The target was a UBP-type domain-containing protein, of which the sequence used here may represent a single domain. The site considered comprised a stretch of β-strands bearing aromatic and charged side chains, an acidic loop and adjoining helical residues. The binder was a 69-residue minibinder.

Target sequence: MPSNGSCSHISSITTVKRPKRRQCAECMKIGATWVHLRTCQECGTTLCCDDSPNQHATKHARATGHPVIASAEPGERWLYCYPDEAFDEY

Starting binder sequence: QNMSERNRLFRLMRRAWRRIRREIDELEEAAKAGDEEAIRRVQELYAEKEALGYKYFGDPDLKYKPVAI

Structure prediction before any mutation:
């Protein structure tokens, strides 16, 4: 049963992917810093949030079309869908 | 309790966050250079950002909810 009735992308997620490492993969390649982390629910890569200088999670979503991220911050249990602009807690 | 209402409030909060971020970015150079008015304004903007969860959801623990995606 979907907890967000208007977003099928979030509703289809049964197991939330967690970060393999607590770092932004793209920031590491260029020696950049980040504020908070998000993990793409399609491919599992962990990338920096929109409050970060490079906003890699949003760039990744725009480049790949992967629709949903989860917060990778400790104690945060939420998902966000870019196409539907929908937020849901789990 | 309505999920689409919660998402609408989230979008309003996101809009407020984008404005705050833009204002901070506009003041960044002056604040780095030690301009006291810019530093004070940036501090006010960060305080406003920290309060967004309470303002839109009555949730003083905003740190657990997304302000920035």
């Amino acid at each position: 049963m979907p907890s967000n009735g208007s977003c099928s992308h979030i509703s289809s997620i049964t197991t939330v992917k967690r970060p393999k490492r607590r770092q932004c993969a793209e920031c590491m390649k260029i020696g950049a810093t980040w504020v908070h982390l998000r993990t793409c629910q399609e491919c599992g890569t962990t990338l920096c949030c929109d409050d970060s200088p490079n906003q890699h999670a949003t760039k990744h979503a725009r480049a790949t079309g992967h629709p949903v991220i989860a917060s990778a911050e400790p104690g945060e249990r939420w998902l966000y869908c870019y196409p539907d602009e929908a937020f849901d807690e789990y | 309790q309505n999920m689409s209402e919660r998402n609408r409030l989230f979008r309003l909060m996101r809009r407020a966050w984008r404005r705050i971020r833009r204002e901070i970015d506009e003041l960044e150079e002056a604040a780095k250079a030690g301009d006291e008015e810019a530093i004070r304004r940036v501090q006010e903007l960060y305080a406003e950002k920290e309060a967004l969860g309470y303002k839109y959801f009555g949730d003083p623990d905003l740190k657990y909810k997304p302000v920035a995606i």

All structures were computed, and every reported shift in binding reflects a model's assessment of the predicted interface, not a measurement. Each candidate was made from the best design available at that point, termed the working design, and compared with it.

## Candidate 1: W17N

W17N replaced a large aromatic side chain in the binder's first helix with a small amide. The starting design could not be placed reliably on the target, so W17 had no assignable contacts. In the W17N variant, binding was predicted to be about as strong as in the working design. Placement remained uncertain, and the change was not kept.

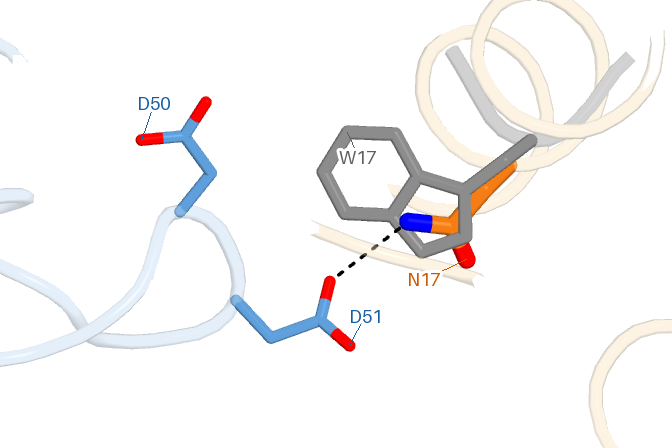
Binder change W17N with target D50 and D51, showing the old side chain in gray, the new one in orange and target residues in blue. The close-ups each come from a single predicted structure, whose polar contacts are dashed; the description keeps to bonds found in a majority of the models.

## Candidate 2: R14M

R14M exchanged a first-helix arginine, whose partners were unknown, for uncharged methionine. With R14M in place, predicted binding fell, and the change was discarded. No dependable pose emerged, although the loss of a positive charge may have been unfavourable against an acidic site.

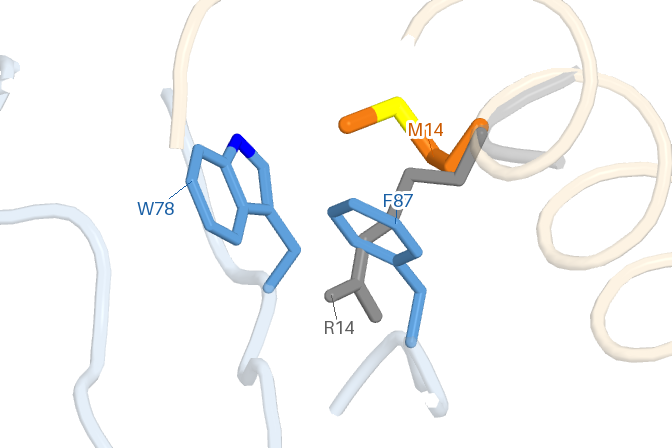
Binder change R14M, shown with target W78 and F87.

## Candidate 3: N7W/I69N

N7W put a bulky ring into the first helix, while I69N made the binder's C-terminal residue polar. Neither original residue had defined contacts. With both in place, modelled binding to the target was weaker than for the working design. The complex stayed unresolved, and the loss could not be assigned to either change alone.

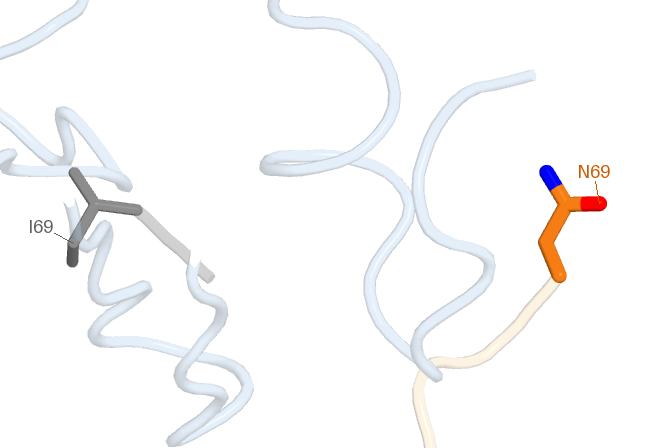
Binder change I69N, with no target residue near enough to be drawn.

## Candidate 4: R14M/Y64K

R14M was combined with Y64K, which replaced a tyrosine in the binder's C-terminal loop with lysine. What either original residue touched was unknown. For predicted binding, the pair was harmful, and it gave no reliable pose. Because R14M had been unfavourable alone, the result said little about lysine at position 64.

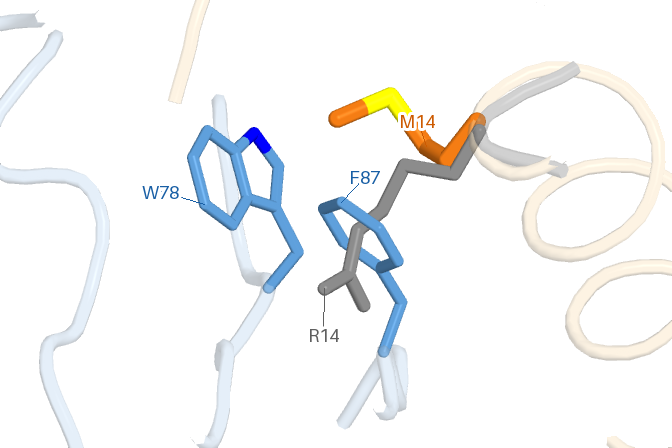
The R14M change of binder variant R14M/Y64K, shown with target W78 and F87.

## Candidate 5: I69R

I69R replaced the binder's terminal isoleucine, which had no established partner, with a long, cationic side chain. In this variant, interaction with the target was predicted to be disfavoured. No trustworthy contacts were available to explain this, but extra positive charge was apparently not useful at every position.

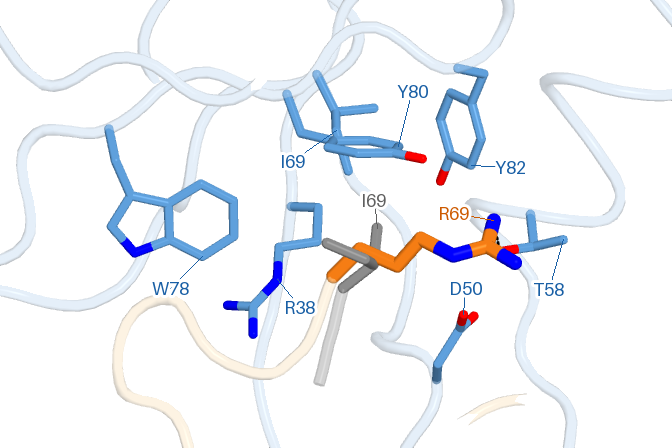
Binder change I69R, shown with the target's R38, D50, W78, Y80 and Y82.

## Candidate 6: I69Q

I69Q substituted neutral, polar glutamine for the same unplaced isoleucine. Carrying I69Q, the binder formed a modelled interaction weaker than that of the working design, again with an uncertain pose. Together with I69R and the pair containing I69N, this suggested a preference for a hydrophobic terminal residue, and isoleucine was retained.

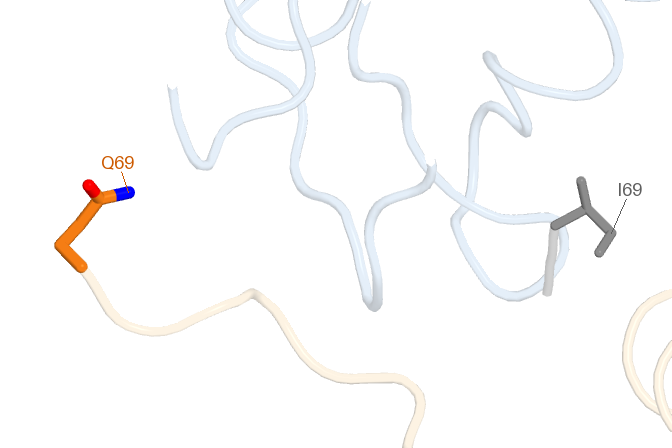
Binder change I69Q, with no target residue within drawing distance.

## Candidate 7: R14Y

R14Y introduced an aromatic ring in place of the first-helix arginine, whose contacts were still undefined. In the R14Y variant, association with the target was computed to be weaker than in the working design. The model did not settle on a pose. Methionine and tyrosine differ in shape but both lack charge, which pointed to arginine's charge as the useful property.

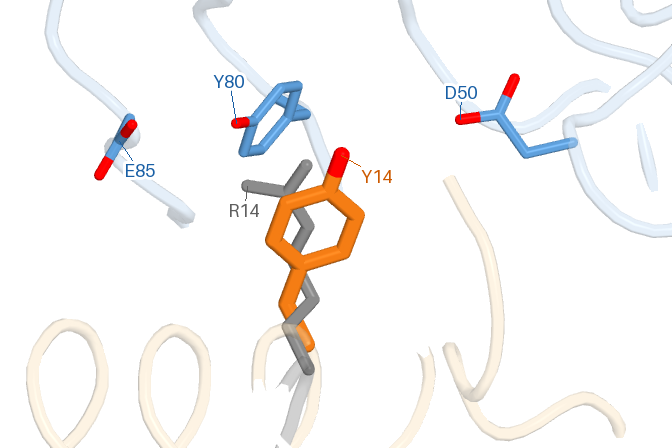
Binder change R14Y, shown with target D50, Y80 and E85.

## Candidate 8: R11K

R11K preserved a positive charge in the first helix while exchanging a guanidinium group for an amine. R11 had no assignable partners at this stage. With R11K in place, predicted binding stayed roughly level, and arginine was kept. As neither design was placed with confidence, this was weak evidence that the two residues were interchangeable.

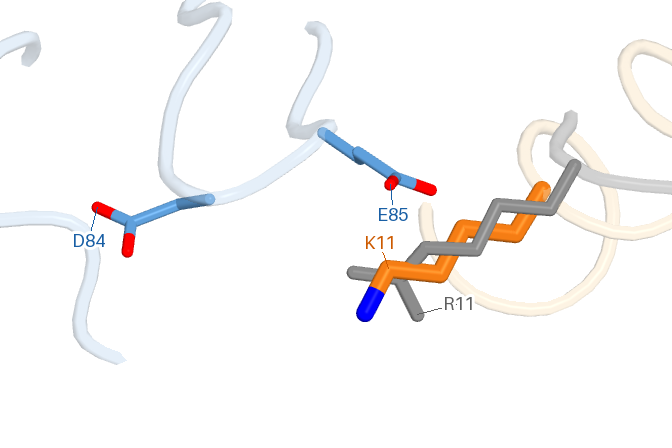
Binder change R11K, shown with target D84 and E85.

## Candidate 9: K63L

K63L replaced a lysine of undetermined contacts in the C-terminal loop with aliphatic leucine. With K63L in place, modelled binding was about the same as for the working design. The binder's position remained ambiguous, so hydrophobicity alone at this residue seemed insufficient in this background. The starting sequence remained the working design.

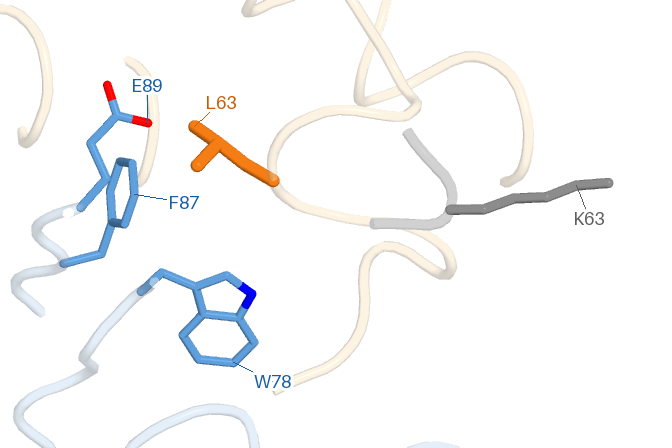
Binder change K63L, shown with target W78, F87 and E89.

## Candidate 10: Y64R/K65G

Y64R exchanged a loop tyrosine for arginine, and K65G removed the neighbouring side chain. Neither old residue could be located relative to the target. For predicted binding, Y64R/K65G was beneficial, and this candidate became the working design.

The binder now adopted a credible pose, in which R64 grazed target E76 and G65 lightly touched target E76 and W78. Such slight contacts did not explain the gain by themselves. Glycine may have let the loop take a shape that fitted the target, and arginine may have suited the acidic surroundings, but neither change was tested alone.

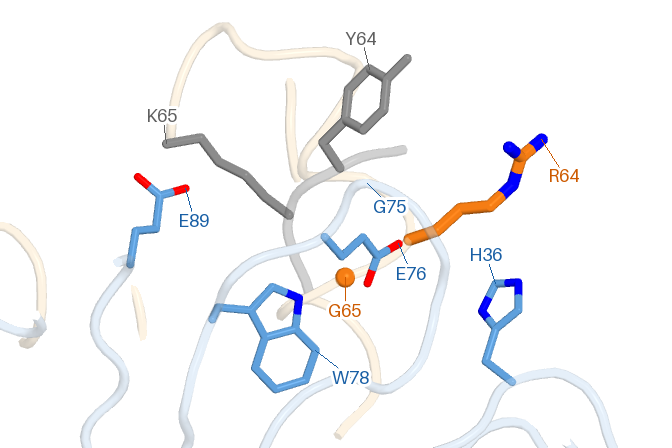
Binder changes Y64R/K65G, shown with target H36, G75, E76, W78 and E89.

## Candidate 11: F10K

F10K put lysine in place of a first-helix phenylalanine that rested against target Y80 and F87. In this variant, interaction with the target was expected to be disfavoured, and the change was dropped. The defined pose was lost, probably because a flexible, charged side chain could not replace a ring nestled against aromatic partners.

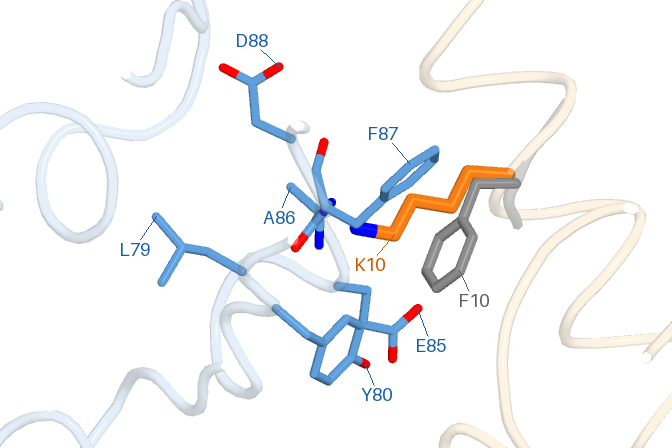
Binder change F10K, shown with target L79, Y80, E85, A86, F87 and D88.

## Candidate 12: A68R

A68R enlarged the binder's penultimate residue, a loop alanine that lay against target D51 and hydrogen-bonded through its backbone to target R38. Carrying A68R, the binder formed a predicted interaction weaker than that of the working design and could no longer be placed reliably. Arginine might in principle have paired with target D51, but its bulk, or repulsion from target R38, probably outweighed that attraction.

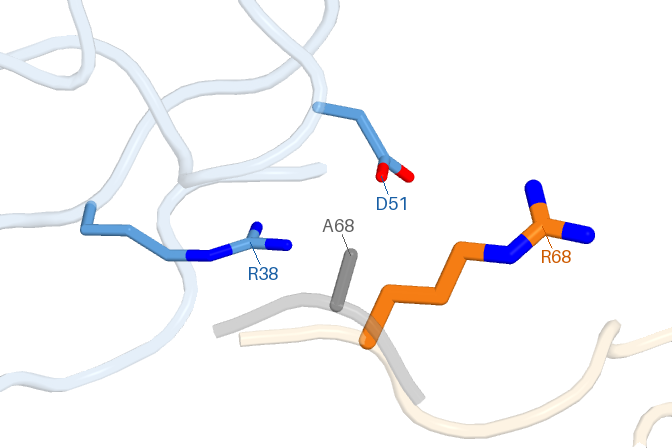
Binder change A68R, shown with target R38 and D51.

## Candidate 13: K63Y

K63Y introduced tyrosine at a loop position where lysine made no consistent contact with the target. In the K63Y variant, binding was predicted to be far stronger than in the working design. The change was carried forward alongside Y64R/K65G.

Y63 packed against target F87. Elsewhere, the binder gained backbone hydrogen bonds from G65 to target E89 and from I69 to target D50, while W17 lost a hydrogen bond to target D51. The ring probably anchored the loop and helped the rest of the tail settle onto the target. The neutral result with leucine was compatible with an aromatic preference, although leucine had been tested without Y64R/K65G.

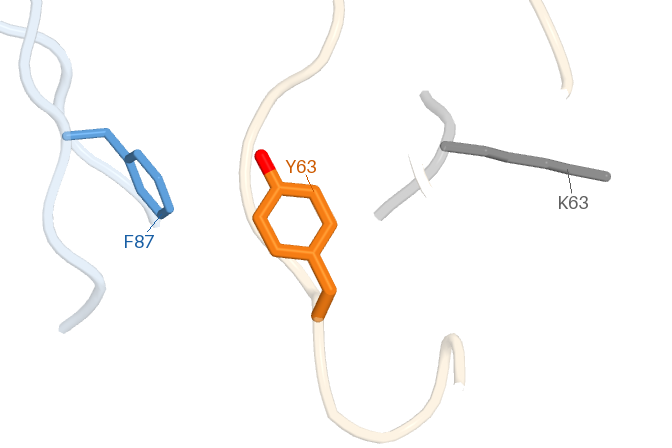
Binder change K63Y, shown with target F87.

## Candidate 14: R6N/F10N

R6N/F10N placed two asparagines in the first helix. R6 had formed a salt bridge with target D88, lain against target F87 and hydrogen-bonded to that residue's backbone, while F10 had contacted target Y80 and F87. With both changes in place, predicted binding fell sharply, and no reliable pose remained. The short amides presumably supplied neither the charge pairing nor the aromatic packing. This agreed with F10K, but the contribution of R6N was not isolated.

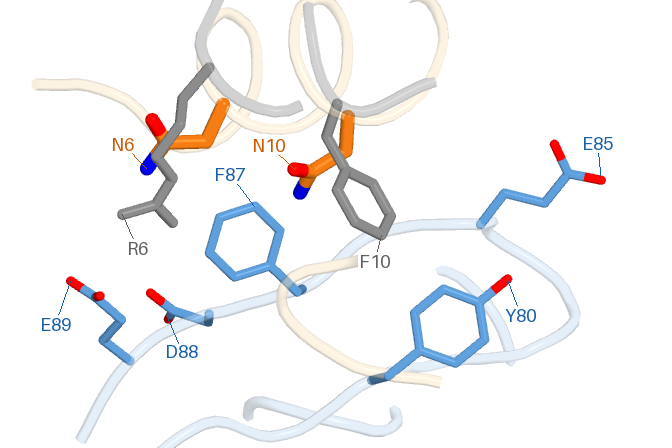
Binder changes R6N/F10N, shown with target Y80, E85, F87, D88 and E89.

## Candidate 15: R64N

R64N shortened and neutralised a loop arginine that only brushed target W78 and E89. With R64N in place, modelled binding was far weaker than for the working design, and arginine was retained.

N64 made no persistent target contact. The binder also lost the hydrogen bond from R11 to the backbone of target D84, and the backbone hydrogen bonds from G65 to target E89 and from I69 to target D50. The direct contacts of R64 seemed too slight to explain so large an effect. It may instead have supported the loop's conformation or provided longer-range attraction to the acidic surface.

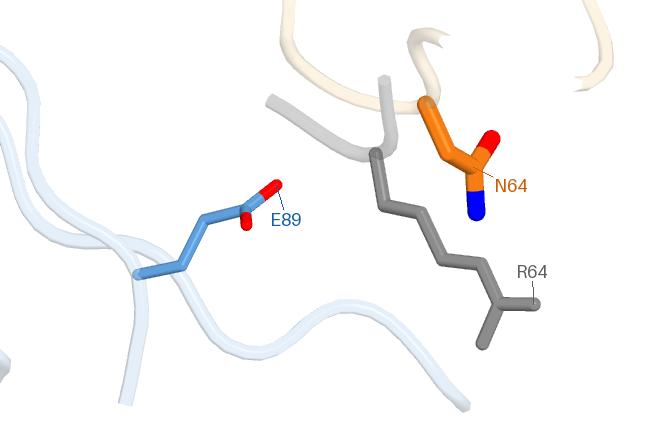
Binder change R64N, shown with target E89.

## Candidate 16: R11H/K49H

R11H/K49H introduced histidine into the first and second helices. R11 had hydrogen-bonded to the backbone of target D84 and E85 and leaned on E85, while K49 had formed a salt bridge with target D51. For predicted binding, the pair was severely harmful, and it was not kept. The pose became uncertain. Histidine is shorter and mostly uncharged at neutral pH, so it probably could not maintain these interactions, although the two effects could not be separated.

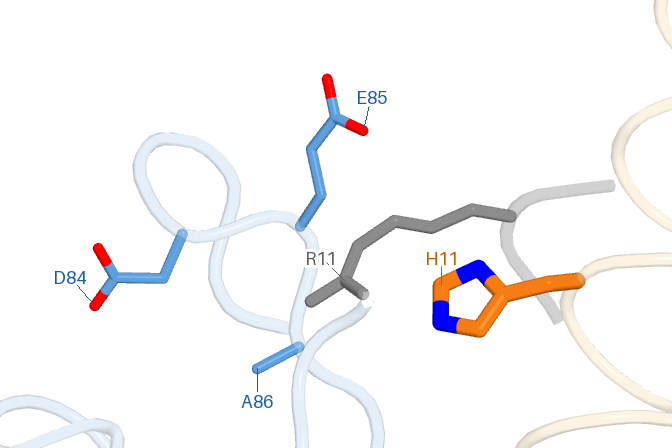
Binder change R11H, shown with target D84, E85 and A86.

## Final design and interface preferences

The best design was candidate 13, which carried K63Y/Y64R/K65G. It had a confidently modelled interface and was predicted to bind far better than the starting design.

Final binder sequence: QNMSERNRLFRLMRRAWRRIRREIDELEEAAKAGDEEAIRRVQELYAEKEALGYKYFGDPDLYRGPVAI

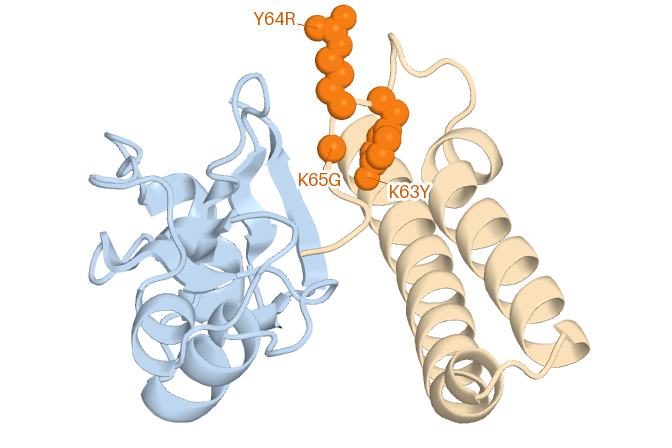
The whole final complex, with the target in pale blue, the binder in pale orange and side chains that differ from the start as orange spheres.

The predictions favoured nonpolar packing on the target's aromatic residues. Binder F10 covered target Y80 and F87, Y63 met target F87, P66 lay against target W78 and F87, and binder I69 contacted target D50, Y80 and Y82. Aromatic rings at binder positions 10 and 63 and a hydrophobic residue at 69 were the best options among those tried.

Around this patch, the predictions favoured long, basic side chains. Binder R6 paired with target D88, R14 with target D50, and R21 and K49 with target D51, while R11 reached the backbone of target D84 and E85. The R14 salt bridge offered a likely reason for the earlier losses with methionine and tyrosine. Binder M3, N7 and W17 added packing on target D88, A86 and the D50–D51 pair, respectively, although these positions, like R21, were not varied once a pose was established.

In the binder's tail, the favoured arrangement kept arginine at 64, glycine at 65 and a small residue at 68, with backbone hydrogen bonds to target E89, R38 and D50. The predictions argued against polar replacements at binder positions 10 and 69, a bulky cation at 68, and neutralising the basic residues at the interface, including R64 despite its slight direct contact.